# Editing a minibinder against a sigma-70 loop

A cysteine sits among glycines and greasy side chains in a loop between two helices of RNA polymerase subunit sigma-70 from Eubacteriales. That protein, or possibly one domain of it, is the target for a 79-residue minibinder.

Target sequence: MTRERLRQFDSLVQELVEEQERLARELRHARRVEETCGVGCLFGMDYLEAAKTRVRELSARREDEVAEIRIWVERIPDSLTRRAFKLRFLDSLPWGEIARRMGYRSDSGPRMLCARYLAEHAG

Starting binder: MNLKELVESASTPEELLELARKVYSAIKKLGIDSEDFVRNILRVFIKKAKSMGARGVLDALYEYFKDKFADVFEEVLGQ

Predicted starting complex, target first:
Amino acid sequence: MTRERLRQFDSLVQELVEEQERLARELRHARRVEETCGVGCLFGMDYLEAAKTRVRELSARREDEVAEIRIWVERIPDSLTRRAFKLRFLDSLPWGEIARRMGYRSDSGPRMLCARYLAEHAG
Amino acid sequence: MNLKELVESASTPEELLELARKVYSAIKKLGIDSEDFVRNILRVFIKKAKSMGARGVLDALYEYFKDKFADVFEEVLGQ
Repeated sequence: MTRERLRQFDSLVQELVEEQERLARELRHARRVEETCGVGCLFGMDYLEAAKTRVRELSARREDEVAEIRIWVERIPDSLTRRAFKLRFLDSLPWGEIARRMGYRSDSGPRMLCARYLAEHAG
Repeated sequence: MNLKELVESASTPEELLELARKVYSAIKKLGIDSEDFVRNILRVFIKKAKSMGARGVLDALYEYFKDKFADVFEEVLGQ
């Protein structure tokens, strides 16, 4: 596991959130138009179906990466380091919340702990 | 029935125009500014109006949407 791969995973999670929010907005537009037109429309437009497929594909990729991250994290010998990685990448907590749970004064504490471990174990 | 299926089921230019007016009025009333949403709806209406030879419907759609979406007409009718 590398810093680059975990950075790509964070990007994938953000992309999934963004695509989910975009899809929800577009579906809400369709529902509002249906209500105003007085017709029983459920929008099945091709671009909405493609967006649903893209969200599904991103979600599947995220789950595959989570499974691989979980295997790697369980092999980390240091408990504090293992907890920081679990909370950040498996539980998707922000660094500030992790710092509070682990007794750090700032969000940089657990972030630097993870960065140091990755630098020592790159490759 | 979804909106795409409803548009495709219109059998006369008058039915298509009535539906287009309702959808345009809803978009304006609701303040919907999603360009993807409007472009995809508009493509469905233009394609159907073209297939029916419904020139009056095409003219009405153009007047409704020309300010931001005139390029969609070039896209669909220029094919």

All structures and outcomes here are computed, and none has been measured in an experiment. Each design edits the baseline, meaning the best binder so far, and is compared with it. The first baseline is the starting binder, which has no reliable predicted position on the target.

## 1. I41W

I41W, in binder helix 3, comes out behind in the prediction. A branched aliphatic side chain becomes a bulky indole, but neither version docks convincingly, so there are no contacts to compare.

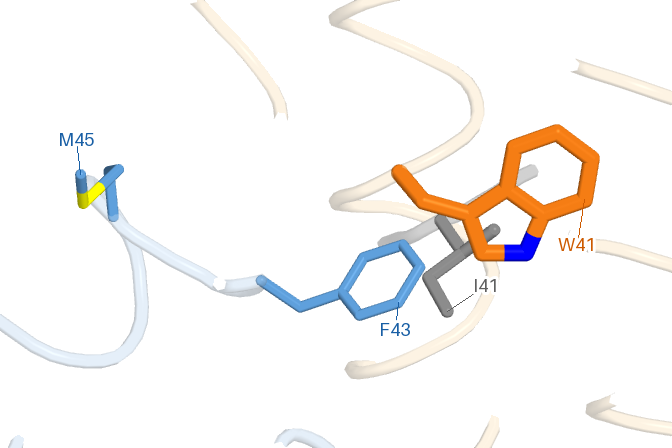
I41W beside target F43 and M45, with the old side chain in gray, the new one in orange and target residues in blue. In every panel, a dashed line is a polar contact in that particular model; the description keeps to bonds found in a majority of the models.

## 2. V23E

With V23E in helix 2, the prediction falls behind the baseline. Glutamate is costly to bury where valine is not, though without a settled pose that explanation is a guess.

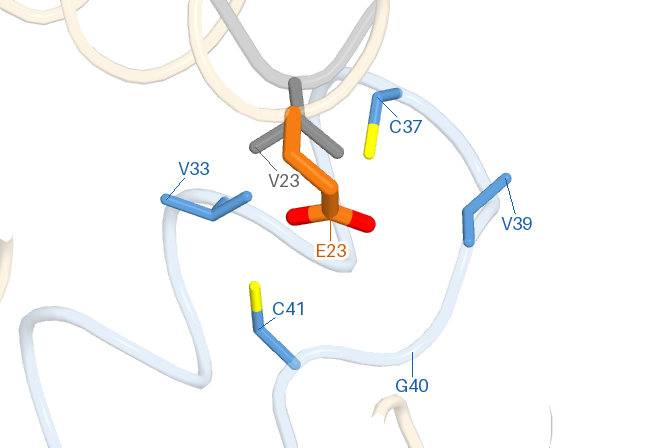
V23E with target V33, C37, V39 and C41.

## 3. K22F

K22F, also in helix 2, finishes behind. Trading a flexible positive charge for an aromatic ring leaves the binder's placement unresolved.

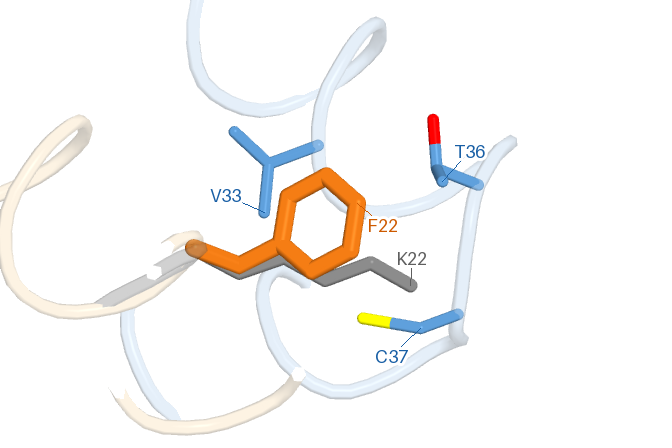
K22F near target V33, T36 and C37, with the old binder laid onto the new pose.

## 4. F37L

The prediction puts F37L behind. This helix 3 position stays hydrophobic but loses its flat ring, and no dependable interface shows why that matters.

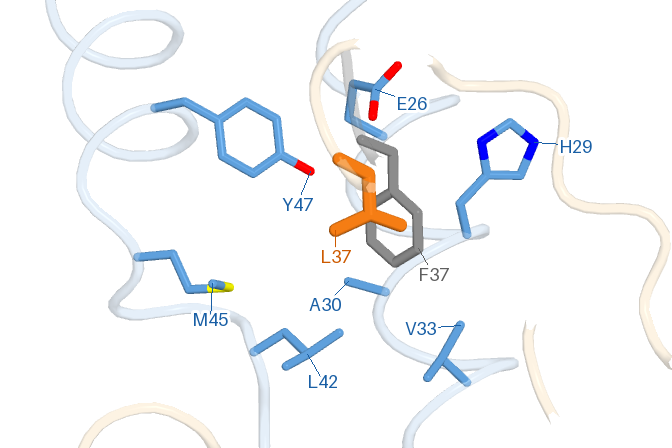
F37L with target E26, H29, A30 and V33.

## 5. A26V and F37M

Together, A26V and F37M come out behind. Helix 2 gains a beta-branched residue and helix 3 swaps a ring for a flexible thioether, with docking still uncertain.

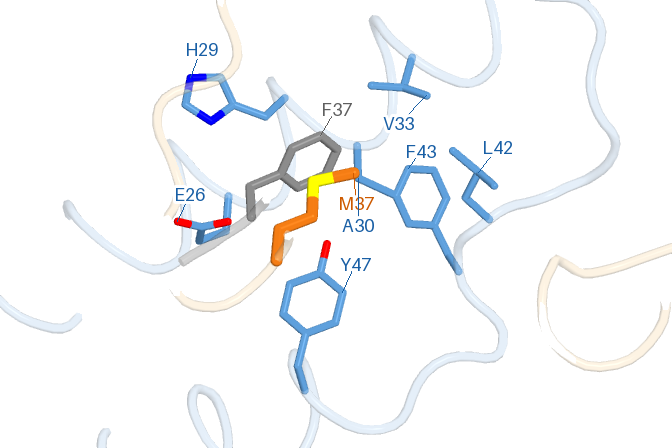
F37M among target H29, A30, V33 and L42.

## 6. A26G and N40D

A26G with N40D trails the baseline. Glycine tends to loosen a helix, and aspartate adds negative charge to helix 3, but no trustworthy contacts implicate either one.

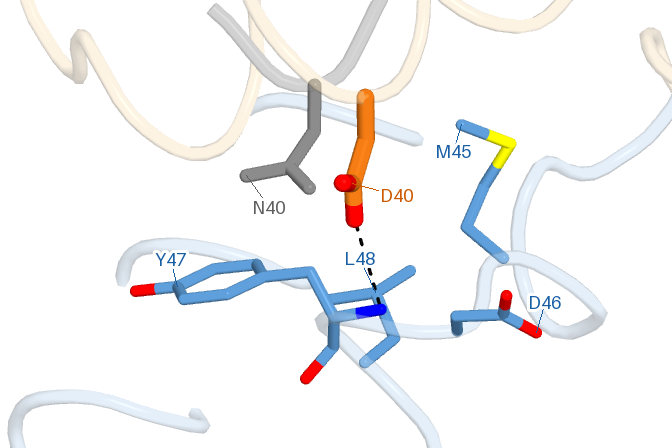
N40D beside target M45, D46 and Y47.

## 7. I32K and F37L

Pairing I32K with F37L leaves the design behind in the prediction. A charge in the loop after helix 2 does not rescue the leucine edit or settle the pose.

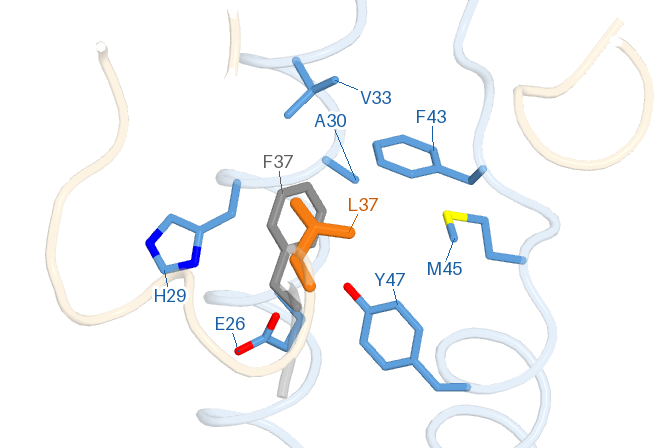
F37L with target H29, A30, V33 and M45.

## 8. S34N

S34N, in that same binder loop, lands behind. Both side chains can hydrogen bond, and with neither design firmly placed, the reason is unclear.

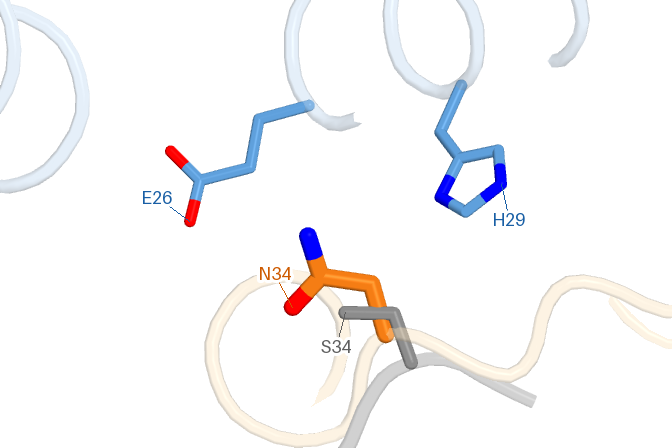
S34N beside target E26 and H29.

## 9. N2W and L3V

N2W and L3V come out behind as a pair. The N-terminal loop trades an amide for a large ring, and helix 1 starts with a shorter side chain. No credible binding mode emerges.

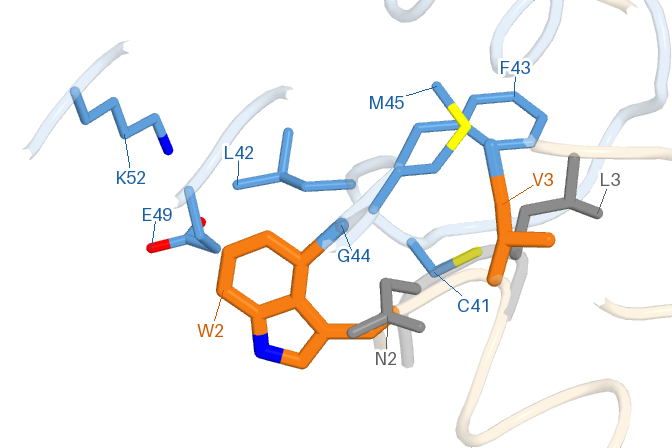
N2W and L3V with target C41, L42, G44 and M45.

## 10. V23I and F37Y

The prediction places V23I plus F37Y behind. One adds a carbon to helix 2 and the other a hydroxyl to helix 3. Docking remains ambiguous, and their effects cannot be separated.

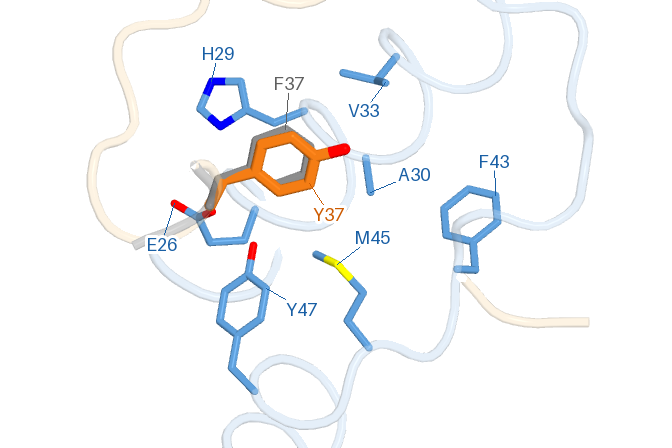
F37Y with target E26, H29, V33 and Y47.

## 11. A26Y

A26Y ends up behind. A large phenol replaces a methyl group on helix 2 without giving the binder a definite position, so the starting sequence remains the baseline.

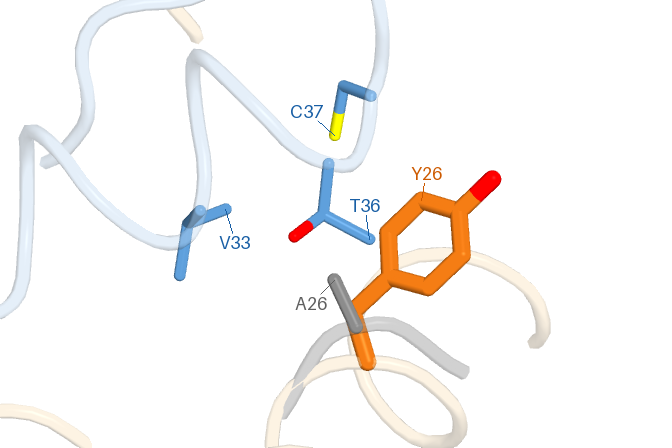
A26Y beside target V33, T36 and C37.

## 12. K4E and A70G

K4E with A70G comes out ahead in the prediction, and the binder now has a confident pose. Binder E4, in helix 1, packs against target D46 and hydrogen bonds to its backbone, although this brings two negative charges close. Binder G70, in helix 4, makes no consistent target contact.

The backbone bond may outweigh the repulsion, but glycine could also act through the binder's fold, so the gain belongs to the pair. Both edits enter the baseline.

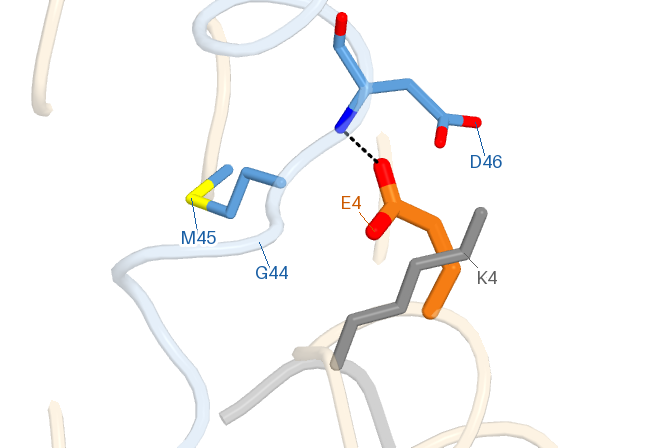
K4E with target G44, M45 and D46.

## 13. V23I

On its own, V23I moves the design ahead. The valine only grazed target V33, whereas the isoleucine packs against target L42. The extra carbon plausibly improves the fit to this greasy patch. The same edit was part of design 10, but there it came with F37Y in a binder lacking a settled pose. V23I is carried forward.

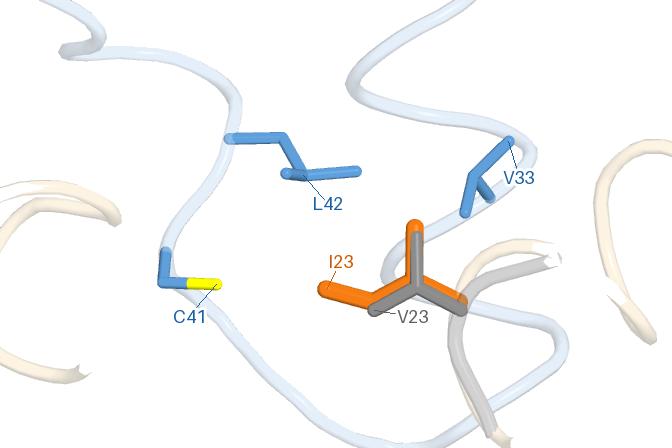
V23I with target V33, C41 and L42.

## 14. L3K and D36E

L3K and D36E come out far behind in the prediction. Binder L3 had packed against target C41, L42 and M45 and made a backbone-to-backbone hydrogen bond with C41. Lysine keeps no stable contact. The pose shifts, and binder N2 loses its hold on target G44 and D46.

In helix 3, binder D36 only brushed target R22, E26 and Y47. Glutamate forms a salt bridge with R22 but sits near the like-charged E26. Putting a charge into the leucine's hydrophobic seat is the likelier problem, though neither edit is tested alone.

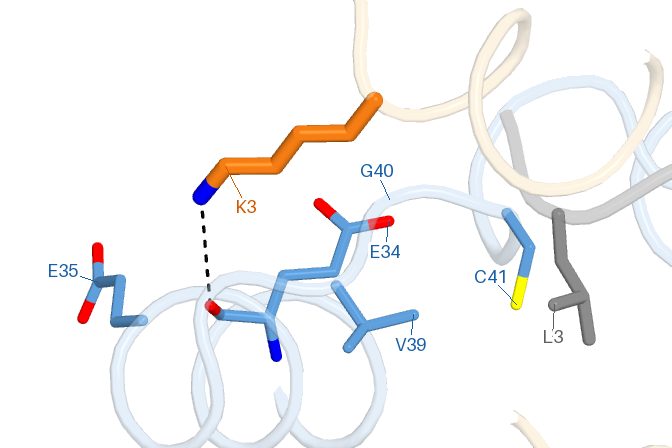
L3K with target V39, G40 and C41, with the old binder laid onto the new pose.

## 15. L30W and F37V

The combination of L30W and F37V falls far behind. Binder L30, in helix 2, had rested on target R32 and V33. Binder F37 had covered target H29, A30 and V33 while its backbone hydrogen bonded to target E26. After the edits, the model can no longer place the binder reliably. Tryptophan may crowd this helix face, valine may underfill it, or both.

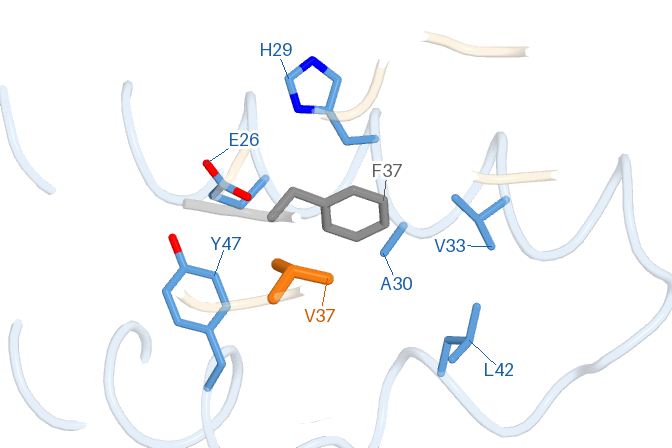
F37V with target E26, H29, A30 and V33.

## 16. L19I

L19I comes out about level in the prediction. The helix 2 leucine lightly touched target V39, and isoleucine has no lasting contact. Elsewhere, binder A26 gains packing on target V33, while binder I27 loses it and binder I23 and I41 lose target L42. This reshuffling brings no net benefit, and the baseline keeps L19.

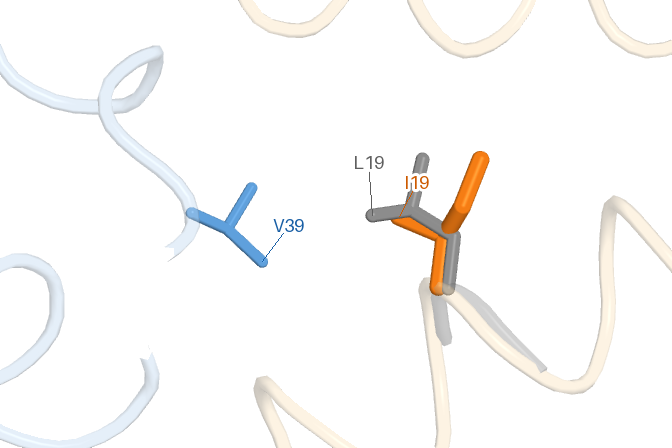
L19I beside target V39.

## 17. L6K and I46V

The prediction puts L6K with I46V ahead. In helix 1, binder L6 packed on target C41 alone, while lysine reaches both V39 and C41. Its long carbon stem can lie on a greasy surface, presumably leaving the charged tip in water. Binder position 46, in helix 3, has no regular target contact before or after.

The other packing changes match those in design 16, so they probably don't explain the gain. Neither edit is isolated, and both join the baseline.

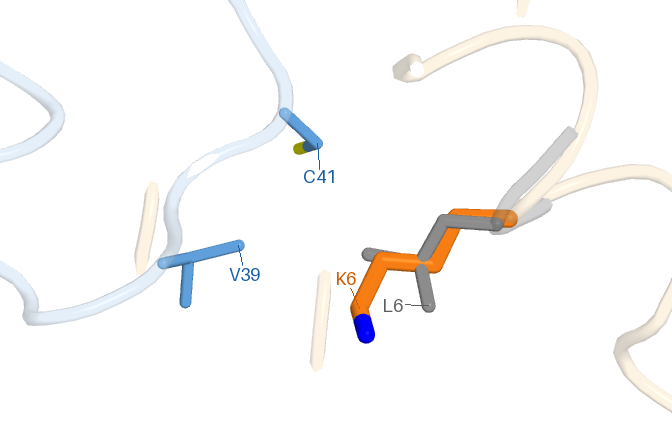
L6K with target V39 and C41.

## 18. E4D and F37Y

E4D plus F37Y drops far behind. The shorter acid keeps its packing, backbone hydrogen bond and charge repulsion with target D46, but loses packing on target M45. Tyrosine still covers target H29, A30 and V33, yet the binder's backbone bond to target E26 disappears.

Binder D36 now sits near the like-charged target E26. Binder L30 gains a backbone hydrogen bond to target R32 and packing on target T36, which evidently don't compensate. Either edit could be responsible.

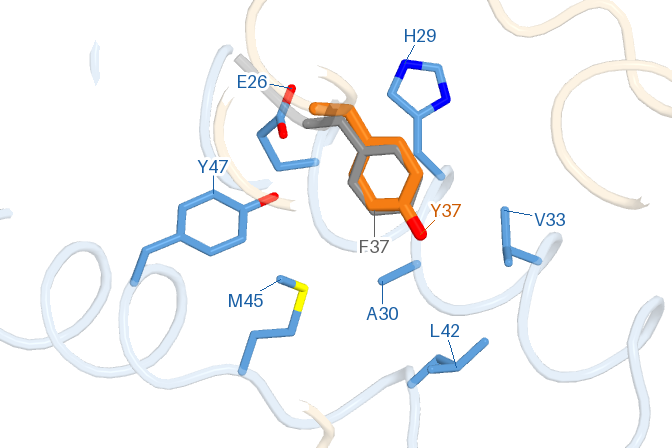
F37Y with target E26, H29, A30, V33 and Y47.

## 19. I23L and F37Y

I23L and F37Y finish far behind in the prediction. In the baseline, binder I23 only skims target V33 and L42, while binder F37 has its full helix packing and backbone bond. With both changed, the pose becomes unreliable. F37Y recurs in designs that fall behind, so its hydroxyl is a suspect, but the altered branching at position 23 may contribute.

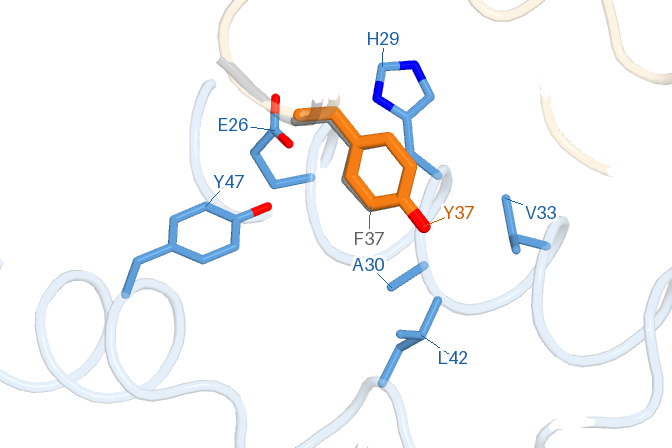
F37Y with target H29, A30, V33 and L42.

## What this target wants

Design 17 is the best overall, carrying K4E, L6K, V23I, I46V and A70G. It comes out far ahead of the start in the prediction and has a confidently modelled interface.

Final binder: MNLEEKVESASTPEELLELARKIYSAIKKLGIDSEDFVRNILRVFVKKAKSMGARGVLDALYEYFKDKFGDVFEEVLGQ

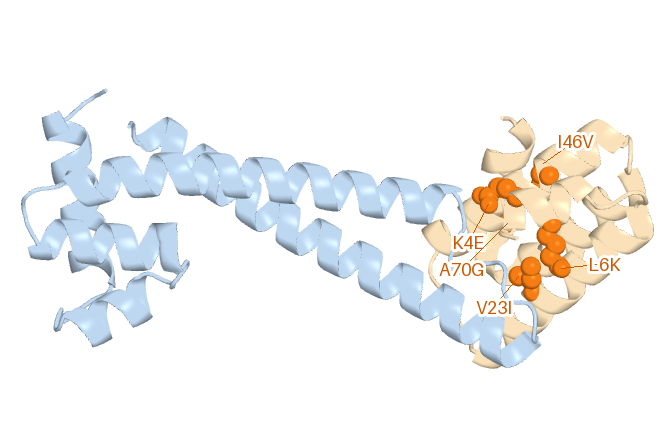
The final complex, with the target in pale blue, the binder in pale orange and side chains that differ from the start as orange spheres.

Along the target's cysteine loop, the predictions favor hydrophobic packing backed by hydrogen bonds to the main chain. Binder L3 supplies both, against target C41, L42 and M45. Binder N2 offers an amide to target G44 and D46, and binder E4 is long enough to pack on target M45 while bonding to the D46 backbone. Binder K6 lies against target V39 and C41, and binder L19 and I41 add aliphatic contacts to target V39 and M45, respectively.

On the neighboring target helix, they favor phenylalanine at binder position 37, covering target H29, A30 and V33. Every design replacing it comes out behind, although only F37L is tested alone, and in a binder without a settled pose. Around it, binder A26, L30 and I32 provide small or mid-sized nonpolar surfaces, binder S34 hydrogen bonds to target E26, and binder N40 packs on target Y47. Isoleucine is preferred to valine at binder position 23, even though its final contacts are light.

The predictions argue against a charge at binder position 3, a shorter acid at 4, a bulky ring at 30 and any change at 37, with the caution that most of this evidence comes from paired edits. A new salt bridge or hydrogen bond is not enough when the established contacts are lost along the way.